The starting design is an 85-residue minibinder that lays its β-strands across a helical surface and nearby loops of the target, a Holliday junction resolvase from Bacillota. All structures here are computed, and every binding outcome is a prediction drawn from a modelled interface, not a measurement.

Target sequence: MTNSINIVINGEPVPQPRPRFARRGKHVTAYDPINSKGYKVLVRVSVRNQYHDEPLTGPLHVELDVYRPIQKSLSKKERAKRLSGAHRPVVKGDIDNYFKAVTDACTGLLWVDDAQIVSTRSNKYYSDKPRVELSVTEIKEITR

Starting binder: EDFVFRFNDDGDVYVVLATNKDGRSLAIVVDPDEDGRIDIEDVLDRLRDKGFDDDELEFSFLYEDKDGNVYQRTARVRRSQLRRQ

Computed backbone of the complex, before any changes:
Amino acid sequence: MTNSINIVINGEPVPQPRPRFARRGKHVTAYDPINSKGYKVLVRVSVRNQYHDEPLTGPLHVELDVYRPIQKSLSKKERAKRLSGAHRPVVKGDIDNYFKAVTDACTGLLWVDDAQIVSTRSNKYYSDKPRVELSVTEIKEITR
Amino acid sequence: EDFVFRFNDDGDVYVVLATNKDGRSLAIVVDPDEDGRIDIEDVLDRLRDKGFDDDELEFSFLYEDKDGNVYQRTARVRRSQLRRQ
Repeated sequence: MTNSINIVINGEPVPQPRPRFARRGKHVTAYDPINSKGYKVLVRVSVRNQYHDEPLTGPLHVELDVYRPIQKSLSKKERAKRLSGAHRPVVKGDIDNYFKAVTDACTGLLWVDDAQIVSTRSNKYYSDKPRVELSVTEIKEITR
Repeated sequence: EDFVFRFNDDGDVYVVLATNKDGRSLAIVVDPDEDGRIDIEDVLDRLRDKGFDDDELEFSFLYEDKDGNVYQRTARVRRSQLRRQ
């Protein structure tokens, strides 16, 4: 591994959706494929602004750090624990679904095919600045 | 009616990314009308409901066409200047 590409995607992270439920007849919001598509547009614009070369073609290590917003109604003590990372999000939005949403949006921009991702590390955190931080590192081929 | 997207093919998605003075950002999916116009007051109301109630916000208007091209236009928006005349 020699160089890392580092991308910041500002805005509240949106995980890859699953089909779920209709609420009060608002089918558009309940099925939320539009919010996922909107987030992927945000990811692609962020990548385009921060990476200007051809898609990578070799094996990749990808790191993803997800920063979820902190609720405003928390005690001072709980808020401090979330800001410090002592308490991490254990709410809906599985880490693999965040990874899927971001990496799907990056295909064709950072890499040719997400099958190139052979290694990964992912984390969920809270932050006052909701975002995703993405790091992509080419894995050097071992001769023979 | 200051912000107009071109009409697109089926499936295009329009996003407003709002950034406040502290550098925090929130993305809102929007639905332009038949003329491609976005109701900015509605966007500001939705942002206020999510705690983004600053007077001045920077909007990035984002859209991706069917060929995968992405478009971005940035504008500064003040709530006080958008009150109805």

Binder V13, V15 and L17 in strand 2 rest on target K37, G38 and L42, respectively. Strands 5 and 6 cover more of the helical surface with binder L62, E64, V70 and Q72, while strand 3 reaches target N10, E12, I34 and D128. Each variant is made from the best design so far and compared with it, and all mutations are in the binder.

With L17I, R24D and V29A in place, the binder is predicted to underperform the starting design. Originally, L17 sits against target L42, V29 meets target I34, and R24 lies against target D128 and hydrogen bonds to its backbone. The variant has no reliable pose. Aspartate is short and repeats the charge of target D128, a plausible problem, but any of the mutations could contribute.

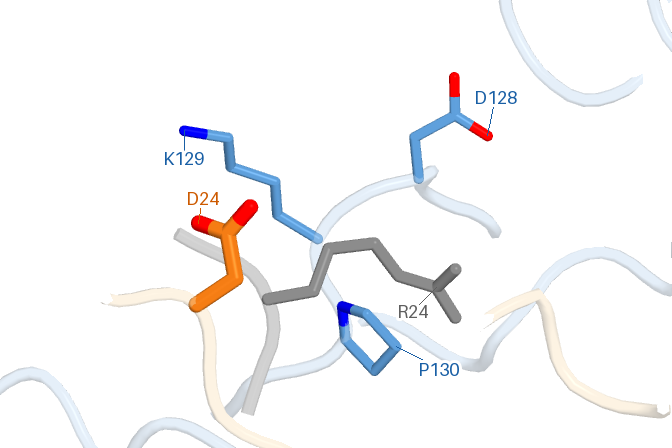
R24D near target D128, K129 and P130, with the old side chain in gray, the new one in orange and target residues in blue. Only one of the repeated predictions is pictured each time, with dashes for its possible hydrogen bonds; the text counts only contacts that most of the models share.

For L17T with R24E, the prediction is weaker binding. The model cannot place this variant with confidence. Threonine offers target L42 less hydrophobic surface than leucine does, and glutamate again puts an acid beside target D128, so either may be responsible.

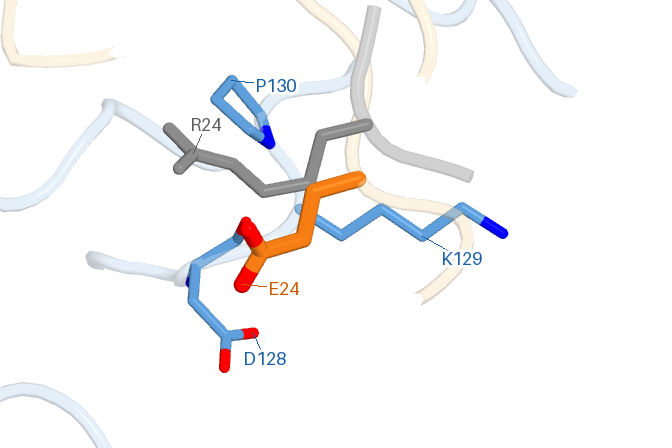
R24E with target D128, K129 and P130.

Consider R24K, L26Y and E64W, which together are expected to worsen binding. In the starting design, L26 touches target E12, while E64 lies against target V41 and R44 and forms a salt bridge with that arginine. No dependable pose emerges afterward. Lysine preserves the charge at position 24, but tryptophan cannot preserve the salt bridge, which may be part of the cost.

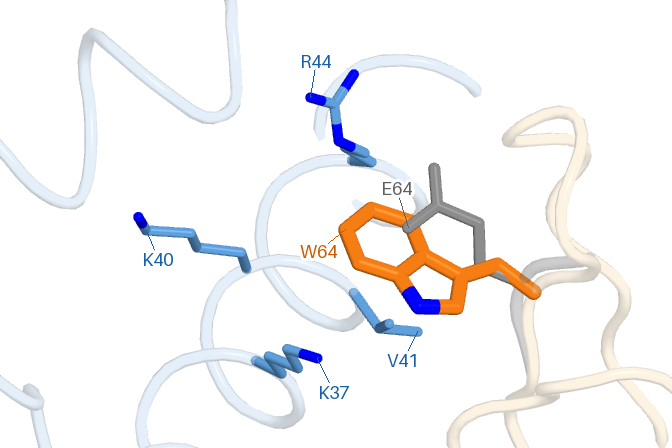
E64W, overlaid on the earlier design's pose, with target K37, K40, V41 and R44.

With S25Q and L26Y, predicted affinity decreases. These strand 3 neighbors originally contact target N10 and E12, respectively. Both side chains grow, so crowding is a reasonable guess, though the variant's placement is too uncertain to show it.

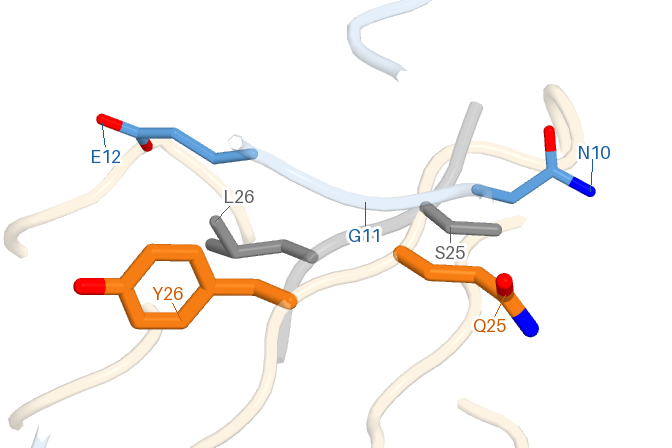
S25Q and L26Y beside target N10, G11 and E12.

For binding to the target, the combination of I40L, E41Q and L62I is predicted to be detrimental. Binder I40 and E41 are in helix 1 and have no steady target contact, whereas L62 nestles against target L42 and V45. Branching closer to the backbone might spoil that fit, but there is no trustworthy new pose, and the helix mutations could matter too.

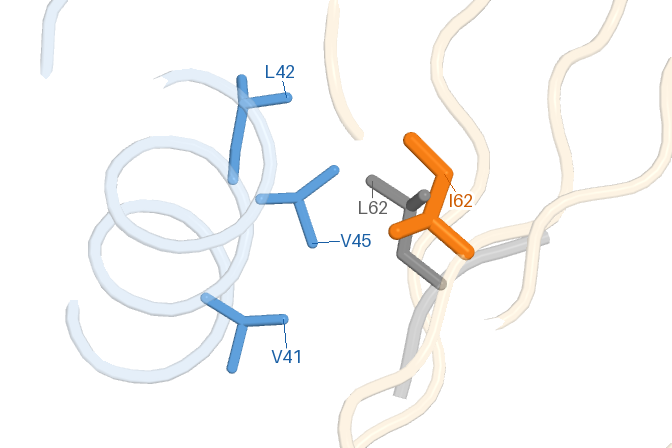
L62I with target V41, L42 and V45.

With K21E in place, the binder appears to match the starting design in predicted binding. Neither side chain at this loop position engages the target consistently, which may be why the charge reversal is tolerated. Elsewhere, the backbone hydrogen bond from binder G51 to target K72 disappears without an evident net cost. The mutation is not kept.

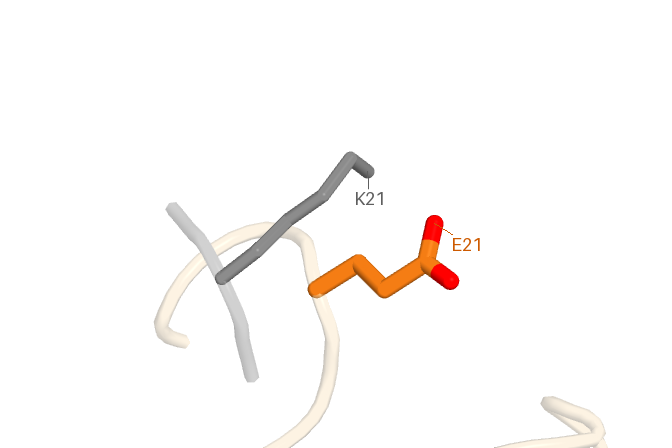
K21E, with no target residue near enough to draw.

For L26F with E64K, the computed call is weakened binding. The old residues contact target E12, V41 and R44, and the new ones cannot be reliably located. Lysine would turn an attraction to target R44 into a repulsion, a likely liability, although the larger ring at position 26 is not ruled out.

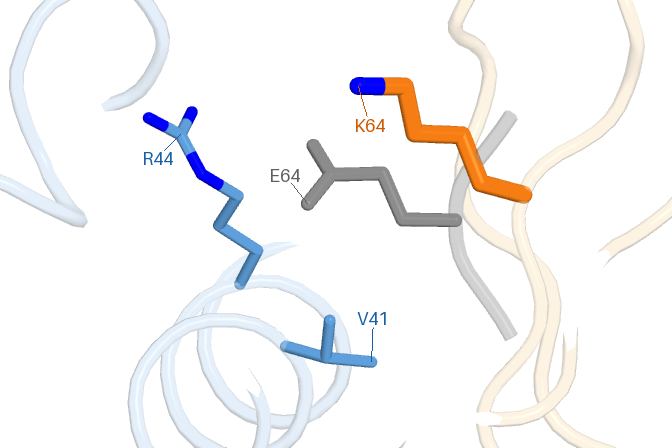
E64K, overlaid on the earlier design's pose, with target V41 and R44.

Consider V15I and G51Q, a pair that tends to worsen modelled binding. V15 sits on target G38, and loop residue G51 makes the backbone hydrogen bond to target K72. The variant finds no convincing pose. Packing against a glycine means a close approach to the helix, perhaps too close for an extra carbon, and glutamine may also restrict the binder's loop.

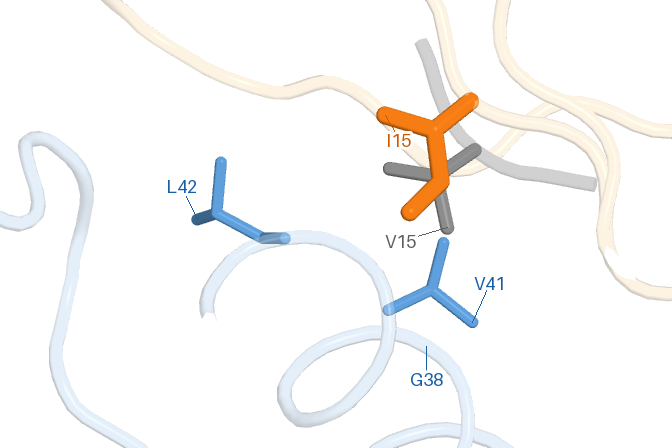
V15I with target G38, V41 and L42.

With S25E alone, affinity is expected to drop. Serine fits against target N10, while the glutamate variant has no well-defined placement. Here the effect belongs to one position. The longer side chain may not fit, or its charge may be unwelcome near target E12.

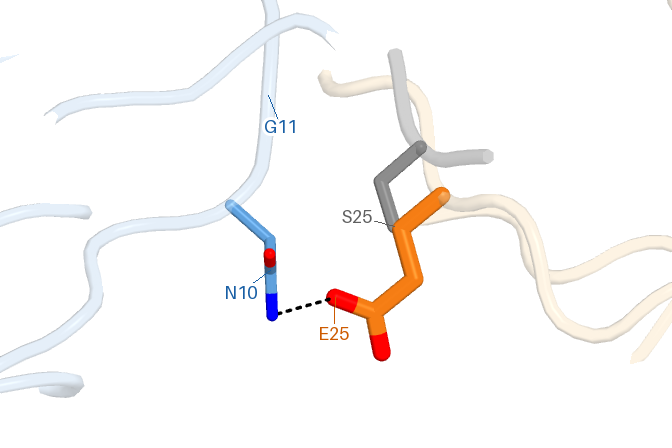
S25E beside target N10 and G11.

For predicted binding, V29L with L62S is detrimental. V29 starts against target I34, and L62 against target L42 and V45, but their replacements' contacts are unresolved. Serine would cover that hydrophobic patch poorly. Both replacements of L62 appear in losing variants, though neither is tested alone.

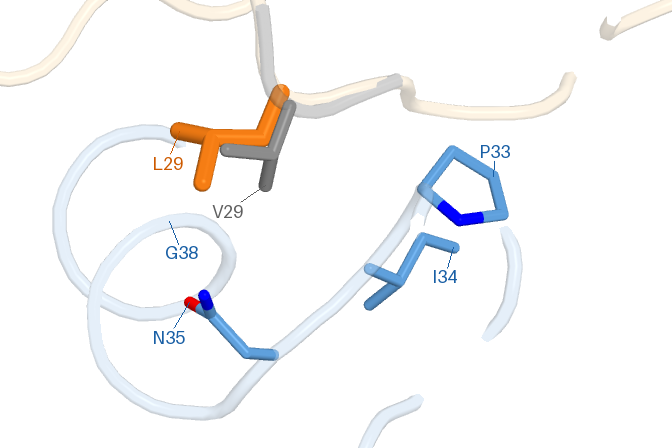
V29L with target P33, I34, N35 and G38.

With V15Y, D22E and V70Q in place, the binder is predicted to fall short of the starting design. Beforehand, V15 meets target G38, loop residue D22 just grazes target K129, and V70 rests on target V45 and R48. The new pose is uncertain. Tyrosine may be too bulky opposite the glycine, and glutamine too polar for the valine patch.

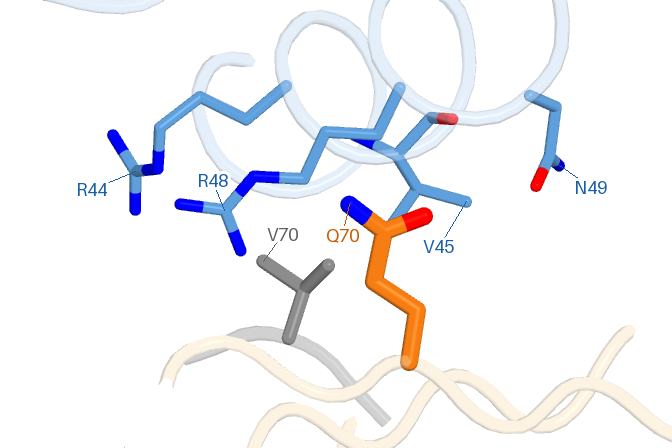
V70Q with target R44, V45, R48 and N49.

For E1Q with I28L, the prediction is improved binding. Neither the N-terminal residue nor position 28 in strand 3 holds a steady target contact before or after, so the contacts do not explain the gain. Both mutations are carried forward in the new best design so far.

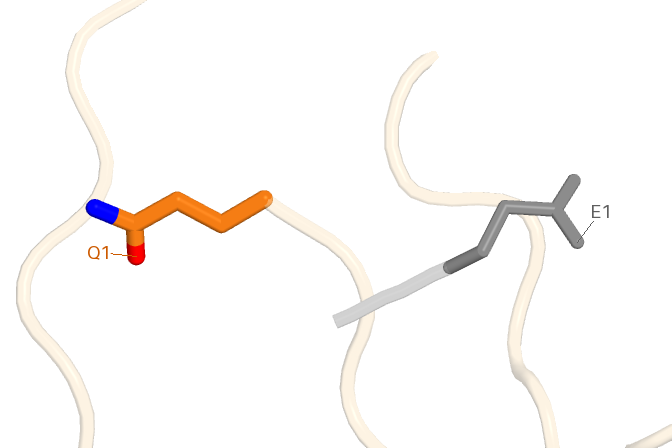
E1Q, with the old binder overlaid on the new pose and no target residue close enough to draw.

Consider V70L, which improves predicted binding by a large margin. Leucine keeps valine's contacts with target V45 and R48 and also reaches target R44. Binder E64 stops packing against that arginine but retains the salt bridge. Arginine has a nonpolar stretch below its charged tip, and the longer leucine probably covers those stretches and the adjacent valine more fully. V70L is kept.

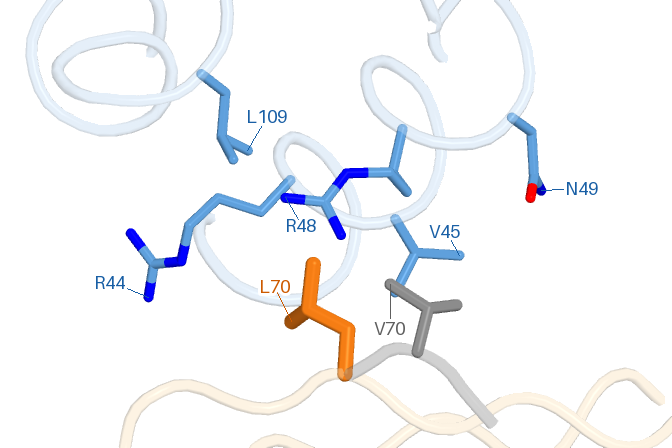
V70L with target R44, V45, R48, N49 and L109.

If S25Q is added on its own, predicted affinity falls sharply. Glutamine still touches target N10, as serine does, so the contacts alone do not explain the loss. Since neutral glutamine and charged glutamate both fare badly, size looks a likelier cause than charge. Serine stays.

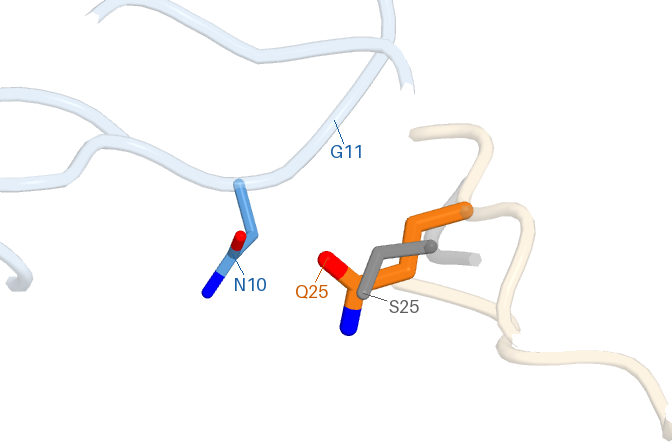
S25Q beside target N10 and G11.

For binding to the target, R46G is predicted to be neutral. The helix 1 arginine has no steady contact, and glycine only brushes target Y31. Binder V15 and A27 gain contact with target I34, and binder L28 with target Y31, while binder V13 and E64 lose target V41. These shifts may cancel out, and the mutation is not kept.

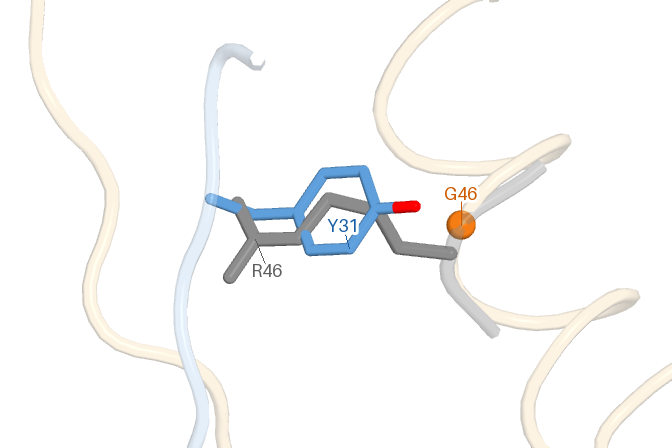
R46G near target Y31, with the old binder overlaid on the new pose.

With F3W, D31E and D39S in place, the binder is predicted to outbind the best design so far. Positions 3 and 31 are in loops and 39 is in strand 4, all without steady target contact before or after. Elsewhere, binder V29 loses target I34 and binder E64 loses target V41, so the contacts offer no reason for the gain. All three mutations are kept, with none singled out for credit.

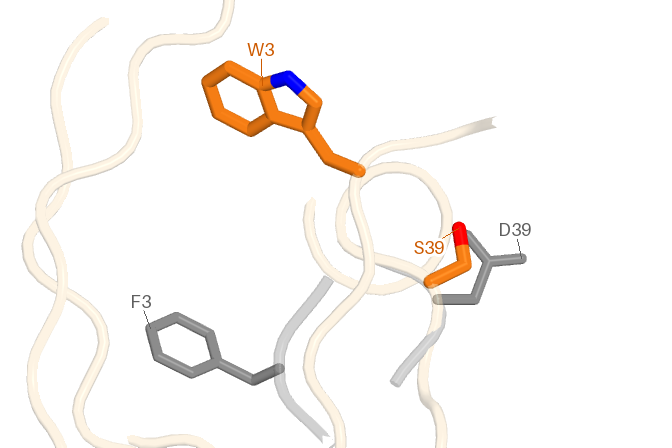
F3W and D39S, with the old binder overlaid on the new pose and no target residue within drawing range.

For E64F, the computed call is much weaker binding. Glutamate's remaining interaction is the salt bridge to target R44, which phenylalanine cannot make, and the variant has no reliable pose. This suggests that the charge pair matters, consistent with the earlier tryptophan and lysine variants, though ring bulk could also hurt. Glutamate stays.

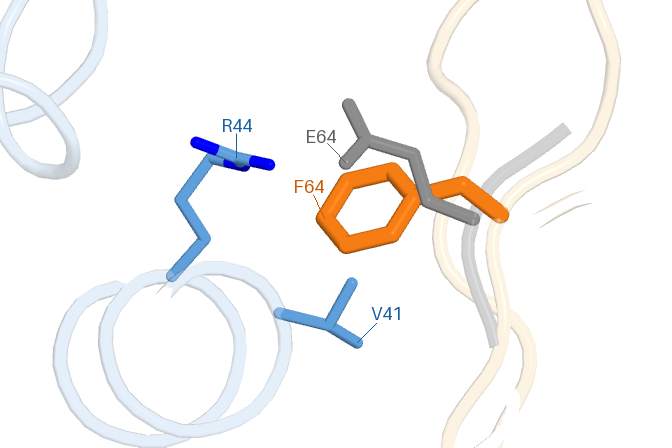
E64F, overlaid on the earlier design's pose, with target V41 and R44.

Consider A75I, which leaves predicted binding about where it is. Neither residue at this strand 6 position makes steady contact with the target, so the added hydrophobic bulk presumably has nothing there to cover. It is not kept.

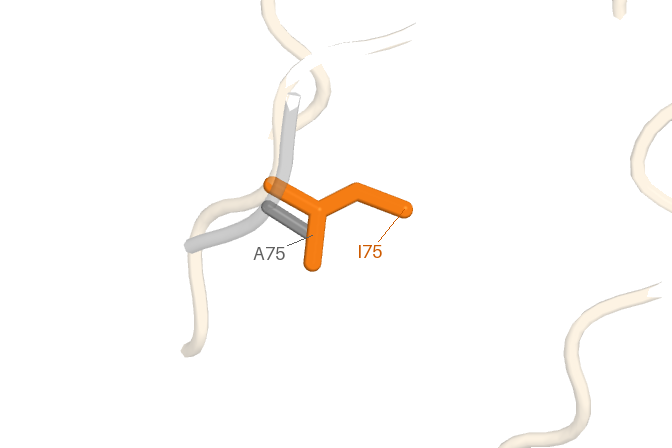
A75I, with no target residue near enough to draw.

The best design overall carries E1Q, F3W, I28L, D31E, D39S and V70L. Its interface is modelled with confidence, and it is predicted to bind far better than the starting design.

Final binder: QDWVFRFNDDGDVYVVLATNKDGRSLALVVEPDEDGRISIEDVLDRLRDKGFDDDELEFSFLYEDKDGNLYQRTARVRRSQLRRQ

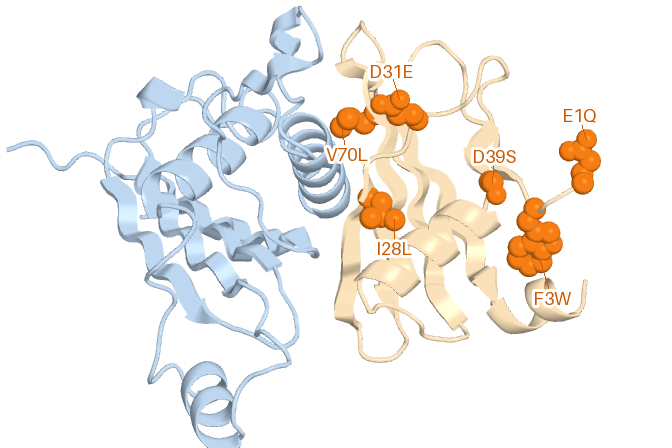
The whole final complex, with the target in pale blue, the binder in pale orange and side chains that differ from the start as orange spheres.

For this target, the predictions favor aliphatic side chains over the helical surface, with polar partners alongside. The clearest preferences in the binder are leucine at 70 against target R44, V45 and R48, glutamate at 64 paired with target R44, and a small serine at 25 against target N10.

The remaining contacts are sensible to preserve, though none is tested by a single mutation. Binder V13, V15 and L17 cover target K37, G38 and L42, and binder L62 covers target L42 and V45. Binder Q72 touches target V45 and hydrogen bonds to target N49. At the edge, binder D22 makes a backbone hydrogen bond to target K129, and binder R24 rests on target P130.

The predictions argue against longer side chains at binder position 25 and against giving up the acid at 64. More tentatively, since the mutations come in groups, they disfavor acids at 24, extra bulk at 15 or 26, and polar residues at 17, 62 or 70. Positions without direct target contact can also improve predicted binding, so they are worth exploring while these interface residues stay in place.